Side-chain replacements in a nanobody against a Vibrio OmpR/PhoB-type domain

The target was an OmpR/PhoB-type domain-containing protein from Vibrio: MNNEIYLGDLTLDTETRNITNKQGNKIHLRPHLFAVLCLLLENPGQPVPRKDIVSVCWDNQPMPTQALTNVVYYLRNVFIRLRVSNIKIVTIPRYGYTLFIIPNTDERDRLASEKHPKASTQQLSSAHSGE

The starting nanobody, numbered sequentially along its chain, was: QVQLVESGGGSVQAGGSLRLSCAASGSIDFLFAMGWFRQAPGKEREGVAALRVFDDDTYYANSVKGRFTVSLDNAKNTVYLQMNSLKPEDTALYYCAALDNPDGDPLSPSDMDYWGQGTQVTVSA

Predicted complex (target, then binder):
Amino acid sequence: MNNEIYLGDLTLDTETRNITNKQGNKIHLRPHLFAVLCLLLENPGQPVPRKDIVSVCWDNQPMPTQALTNVVYYLRNVFIRLRVSNIKIVTIPRYGYTLFIIPNTDERDRLASEKHPKASTQQLSSAHSGE
Amino acid sequence: QVQLVESGGGSVQAGGSLRLSCAASGSIDFLFAMGWFRQAPGKEREGVAALRVFDDDTYYANSVKGRFTVSLDNAKNTVYLQMNSLKPEDTALYYCAALDNPDGDPLSPSDMDYWGQGTQVTVSA
């Protein structure tokens, strides 16, 4: 079994914490960025309470008030640097965060509501497969 | 709550080199930038060099470009300042500092959220 997680057009290597796009561009994720991303990927589209993220990713240890907000901001910037638009972390005010993986139809189907988009959502693989 | 501890200061002749280290306690993953500032006698504190923690992008004051290099050792959570071709004008108390607000300027002293205690660098003519 491979230690890779697939998220849309990105590949996350869980041993190295490197995230790589289809063009081979690679960014190394610091530990908390990696942990938060992995937690959100467990249930795409499902809101995860801030309390649960802190419990899992910081072991309920003391942390700066803005630490989670900053980590999410940096993850969003990682996606921008890798030029990926089909992965989105959405803030749920006063609750937490949700990760969405949007079908990769962005070029042809940008807001084209007349065409019924053939949305294709890649399922995230846990430790067992590449897809 | 981040604590920053500088080391590596000292005295050196002009043209020499020193490497400063800044060890951070705890995780730095929430920080936007870490960097080096200096204050010479009678002068205001000024930014010297900084890097963004999440992607290693770097910033330098014009007066040190080409002579100083800032870097981060991810395994040790330690930021270094390699200072080459030192001049008497580089004599100052050097501070490590960190910024946790992404809207801040990595080289602006007034934007820093965490400060070390400083380490003295003295460059003799």

Every structure and binding effect described here was computed, and none was measured.

Design 1 combined F54R and P102L. The binder's Phe54, in CDR2, had rested against the target's Tyr74 and Asn77, and its Pro102, in CDR3, against target Tyr73. Relative to the starting design, the predicted outcome was a large loss, with no reliable bound structure. Losing either ring could have spoiled the fit against these tyrosines.

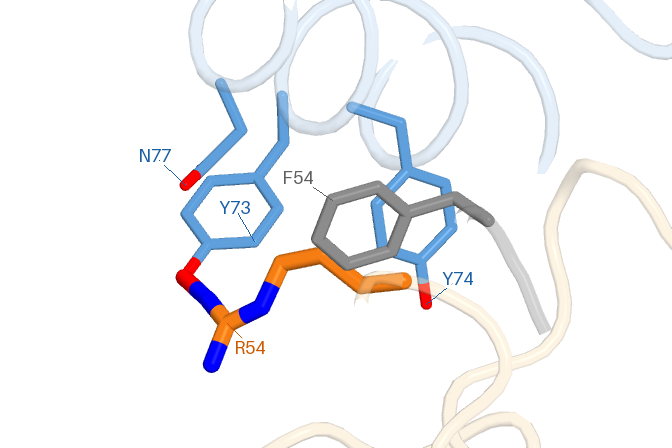
F54R near target Tyr73, Tyr74 and Asn77, with the old side chain gray, the new one orange and target residues blue. Each close-up shows one of several predicted models, with close polar atoms joined by dashes; the text follows the consensus of the predictions, so the two can differ.

Design 2 paired S27A with D55P. Ser27, in CDR1, had hydrogen-bonded to target His32, while Asp55, in CDR2, had formed a salt bridge with target Arg81. Given these replacements, the binder was expected to bind far worse. Its placement became uncertain, perhaps because neither new side chain could supply those polar bonds.

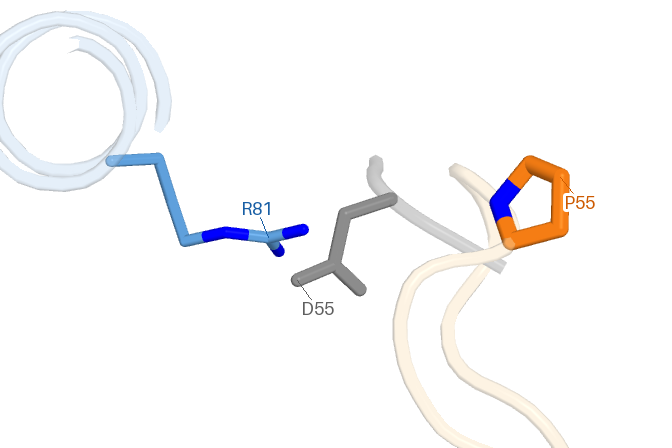
D55P overlaid on the earlier pose, beside target Arg81.

Design 3 carried D29S and Y114S. Asp29, in CDR1, had made a salt bridge with target Arg30 and hydrogen bonds to the side chain and backbone of target His32. Tyr114, in CDR3, had only grazed target Pro64 and Gln66. Per the model, the pair probably lowered affinity sharply, and no clear pose emerged. The lost charge was the likelier cause, though this design could not separate the replacements.

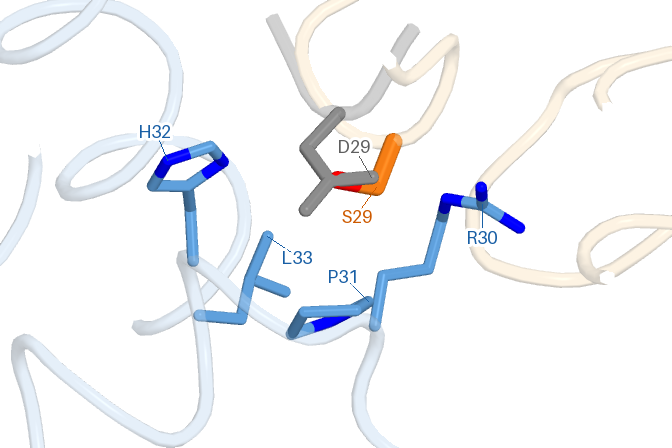
D29S overlaid on the earlier pose, with target Arg30, Pro31, His32 and Leu33.

Design 4 tested L31G, in CDR1, where leucine had hydrogen-bonded through its backbone to target Tyr74. Computed against the current lead, still the starting design, the result was strongly negative, without a dependable pose. Glycine retains those backbone atoms, so the leucine side chain may have helped hold the loop in shape.

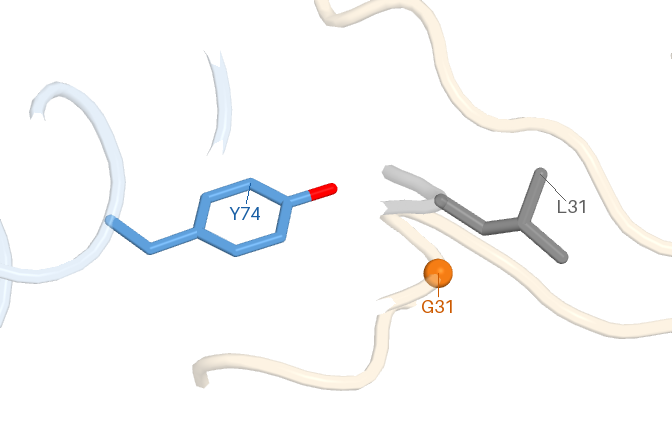
L31G beside target Tyr74.

Design 5 joined D29P and F54W, changing the aspartate that engaged target Arg30 and His32 and the ring that lay against target Tyr74 and Asn77. Following these replacements, the complex showed severely impaired predicted binding and no settled arrangement. Proline removed the charge and constrained the backbone, which might have been enough, so tryptophan could not be judged separately.

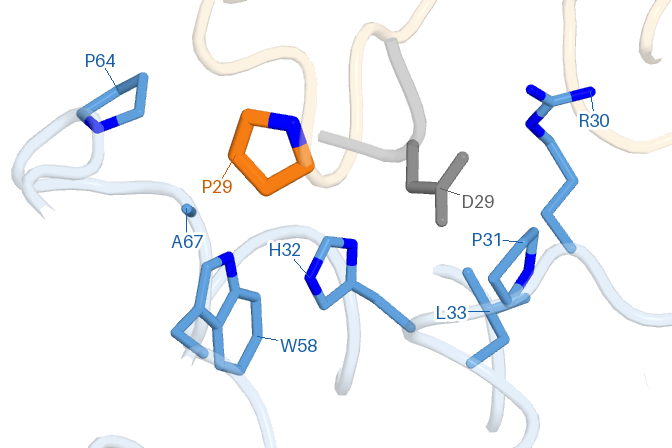
D29P overlaid on the earlier pose, with target residues including Arg30, His32 and Trp58.

Design 6 tried L31K, again at the leucine whose backbone bonded to target Tyr74. Once lysine was introduced, the nanobody became a much weaker binder in the model and could not be placed reliably. With glycine also disfavored, the loop seemed to need hydrophobic bulk here, although the contacts alone did not explain this.

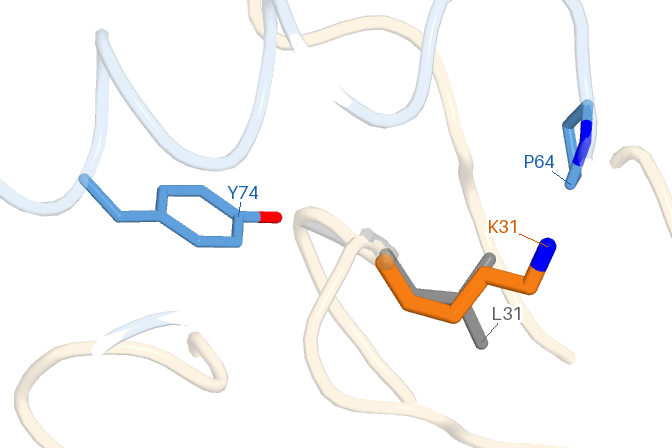
L31K near target Pro64 and Tyr74.

Design 7 made D29A alone, replacing the partner of target Arg30 and His32. The predicted outcome against the current lead was a heavy loss, with no trustworthy pose. This isolated position 29 and suggested that its carboxylate, which can both pair with arginine and accept hydrogen bonds, anchored CDR1.

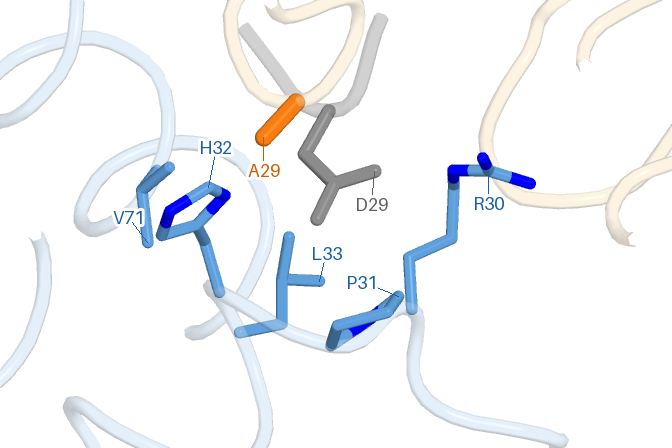
D29A overlaid on the earlier pose, with target residues including Arg30, His32 and Leu33.

Design 8 introduced F30L in CDR1. Phe30 had sat against target Pro64 and Ala67, its backbone hydrogen-bonding to target Asn70 and Tyr74. With leucine, the binder was expected to bind much worse, and its position was unresolved. Hydrophobicity apparently was not enough, and a broad, flat ring may have filled this surface better.

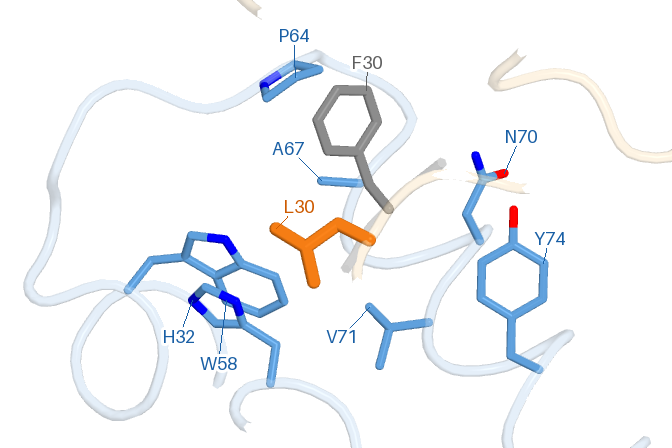
F30L overlaid on the earlier pose, with target residues including Pro64, Ala67, Asn70 and Tyr74.

Design 9 carried D100N in CDR3. Asp100 had hydrogen-bonded to target Gln66 and, through its backbone, to target Asn70. According to the model, this probably cut affinity steeply, leaving no credible pose. Asparagine is nearly the same size but neutral, which pointed to a role for the negative charge.

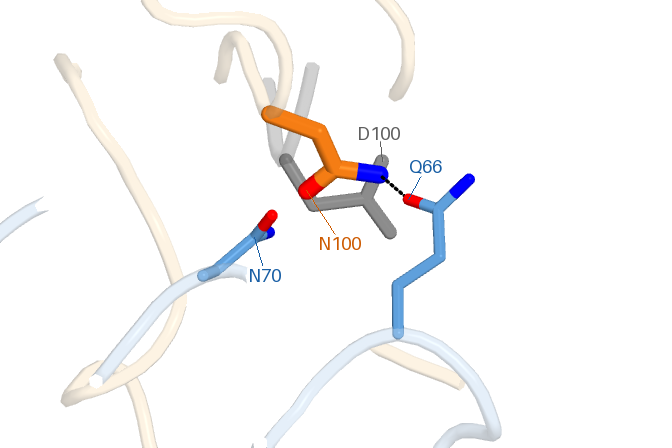
D100N near target Gln66 and Asn70.

Design 10 tested V53W in CDR2, where valine had just brushed target Arg30. The computed comparison with the current lead was strongly negative, and no convincing complex formed. The large indole may have crowded the interface or the neighboring binder loop.

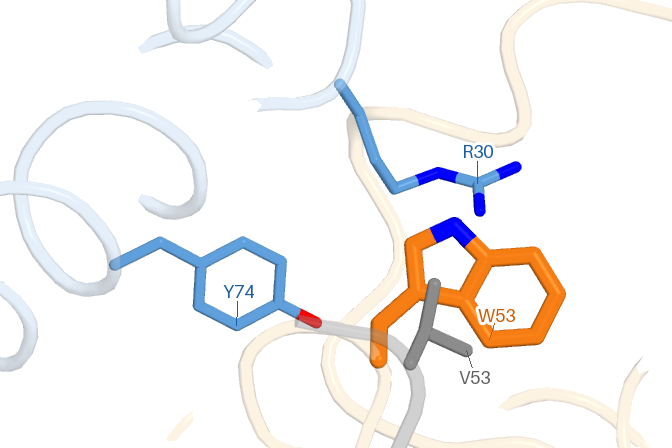
V53W near target Arg30 and Tyr74.

Design 11 combined R52Q and D55E in CDR2. Arg52 had lain close to the like-charged target Arg81, with which Asp55 formed its salt bridge. After these replacements, modelled binding was badly impaired and the pose uncertain. Easing repulsion while keeping an acid might have seemed helpful, but glutamate may have been too long, or Arg52 may have supported the loop.

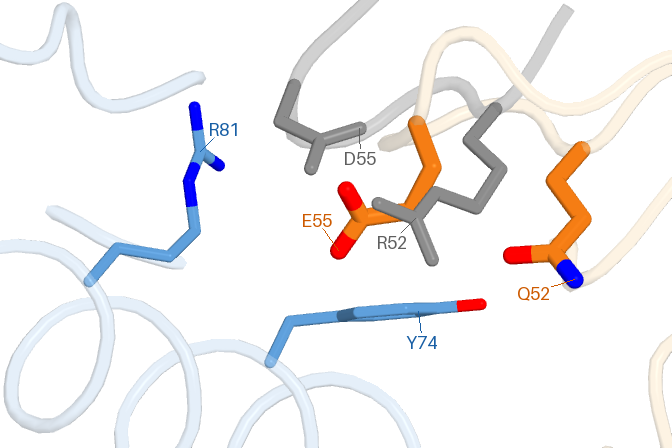
R52Q and D55E near target Tyr74 and Arg81.

Design 12 made F30Y, at the ring lying against target Pro64 and Ala67, with backbone bonds to target Asn70 and Tyr74. With tyrosine in place, the nanobody became a tighter predicted binder, and this design became the current lead. Tyr30 kept the same contacts. Retaining the ring probably preserved the fit, but no new bond explained the hydroxyl's benefit.

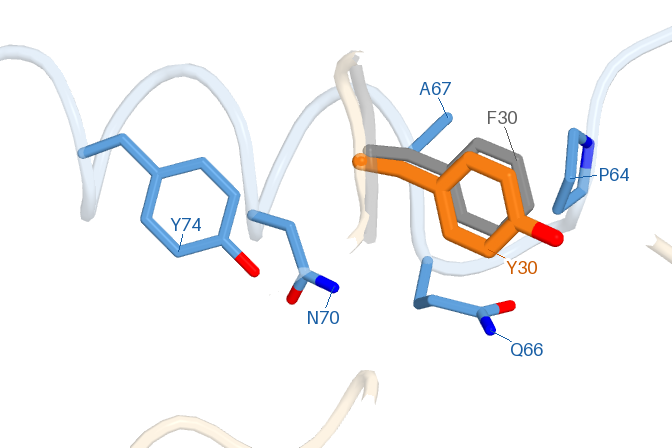
F30Y among target Pro64, Gln66, Ala67, Asn70 and Tyr74.

Design 13 tried Y30K, replacing the new tyrosine against target Pro64 and Ala67. Beside the current lead, the predicted outcome was a large loss, with no reliable placement. Like leucine, lysine lacked an aromatic face, and it also brought charge to a nonpolar patch. The lead kept Tyr30.

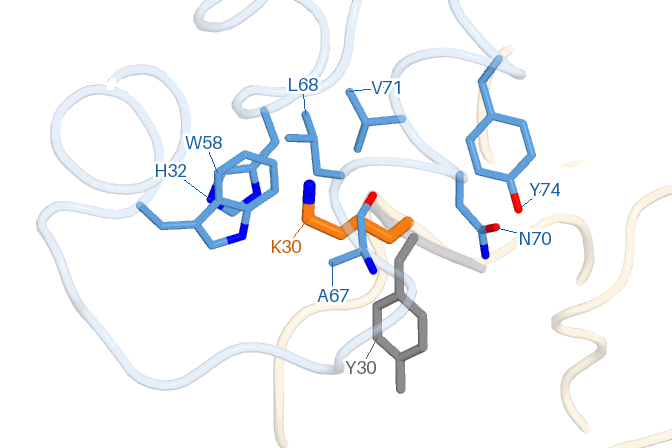
Y30K overlaid on the earlier pose, with target residues including Trp58, Ala67, Asn70 and Tyr74.

Design 14 introduced S27L at the serine that hydrogen-bonded to target His32. Given leucine, the binder was expected to bind far worse, and the model could not settle on a pose. Both leucine and the earlier alanine lacked a hydroxyl, suggesting that this bond mattered, though leucine's bulk could also have interfered.

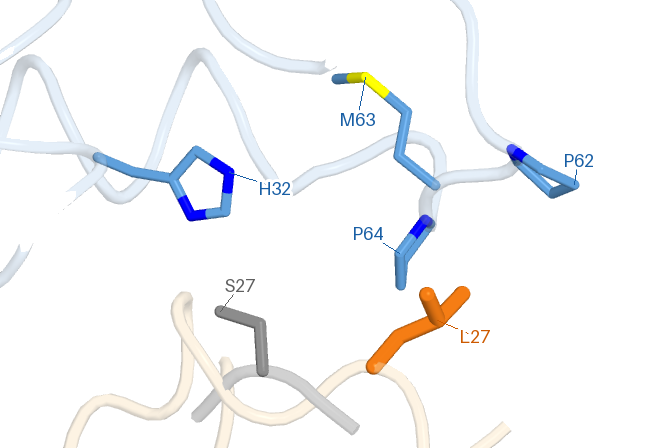
S27L near target His32, Pro62, Met63 and Pro64.

Design 15 tested F54Y, at the ring resting on target Tyr74 and Asn77. Per the model, it probably raised affinity, and this design became the current lead, carrying Tyr30 and Tyr54. The ring kept both partners. A hydroxyl may have suited the partly polar surroundings, but the contacts did not show why it helped.

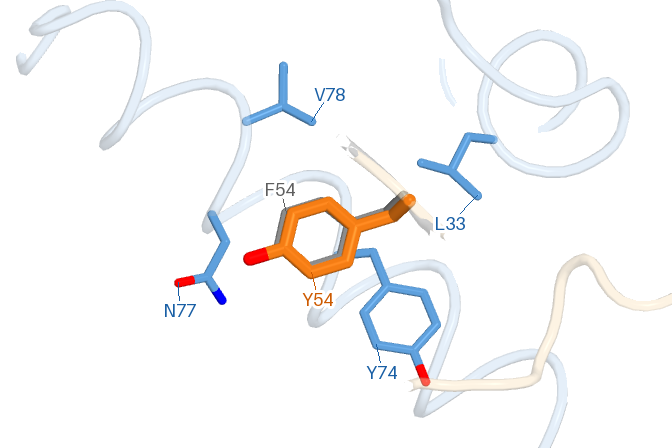
F54Y with target Leu33, Tyr74, Asn77 and Val78.

Design 16 carried D100E, at the aspartate bonded to target Gln66 and Asn70. Computed against the current lead, the outcome was essentially flat, so Asp100 stayed. Glu100 kept the backbone bond to Asn70 but lost the bond to Gln66. Taken with the asparagine result, this suggested that charge mattered more than that particular hydrogen bond.

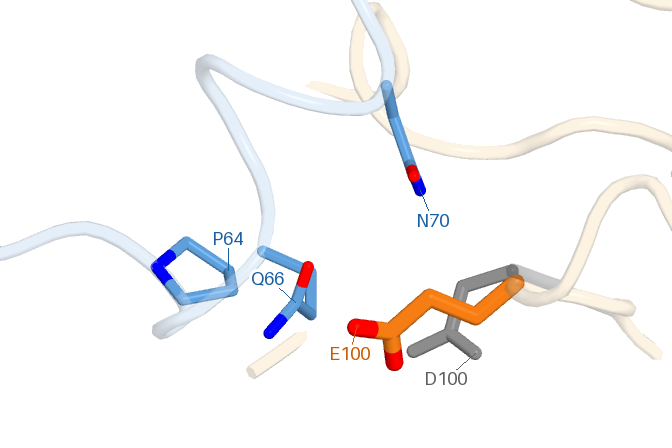
D100E near target Pro64, Gln66 and Asn70.

Design 17 paired V53I with N101T. In the current lead, Val53 lay against target Arg30, while Asn101, in CDR3, had no consistent target contact. Following these replacements, the complex showed improved predicted binding, and both were kept. Ile53 only skimmed Arg30, and Thr101 had no lasting partner either. However, binder Pro102 now met target Asn70, and binder Asp103 lay against and hydrogen-bonded to target Tyr73. CDR3 may have settled closer to the target, but neither replacement could be credited alone.

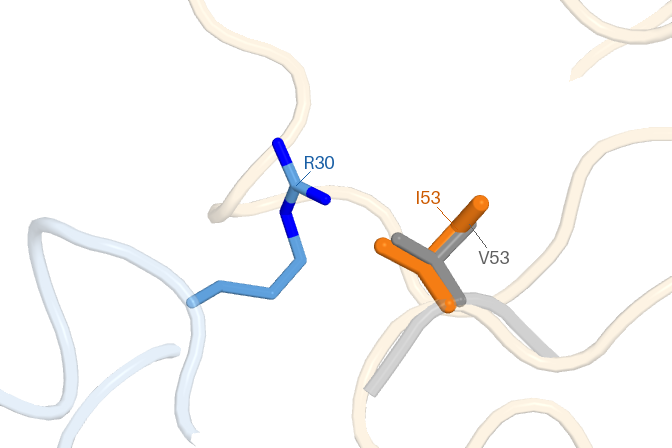
V53I beside target Arg30.

That last design was the best overall. With F30Y, V53I, F54Y and N101T, it had a confidently modelled interface and was predicted to bind far better than the start.

Its sequence was: QVQLVESGGGSVQAGGSLRLSCAASGSIDYLFAMGWFRQAPGKEREGVAALRIYDDDTYYANSVKGRFTVSLDNAKNTVYLQMNSLKPEDTALYYCAALDTPDGDPLSPSDMDYWGQGTQVTVSA

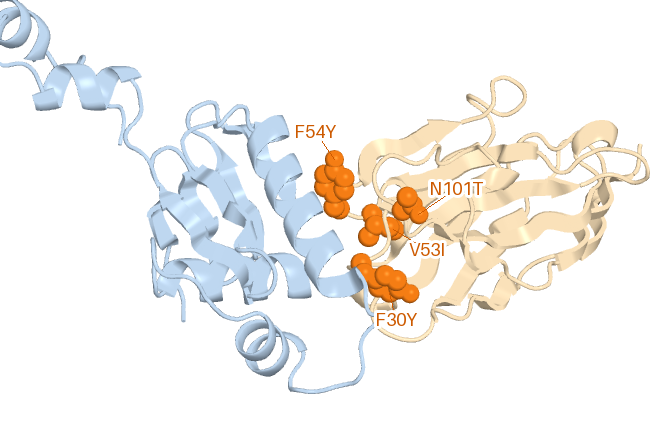
The final complex, with the target pale blue, the binder pale orange and the changed side chains as orange spheres.

For this target, the predictions favored a polar grip on its Arg30 and His32, supplied by binder Asp29 and Ser27, with framework Asn74 and Asn77 also bonding to Arg30. They favored aromatic rings, tyrosine above phenylalanine, at binder position 30 against target Pro64 and Ala67, and at position 54 against target Tyr74, Asn77 and Val78. Target Tyr74 was central, receiving backbone bonds from binder residues 30 to 32, where Leu31 was best left alone.

Elsewhere, the predictions favored an acid at binder position 100 and a modest branched side chain at 53. The best design also kept binder Asp55 opposite target Arg81, and Pro102 and Asp103 against target Tyr73, although these were never tested singly. The changes to avoid were neutralizing binder position 29 or 100, removing the ring at 30, putting glycine or lysine at 31, and adding a bulky hydrophobe such as leucine at 27 or tryptophan at 53.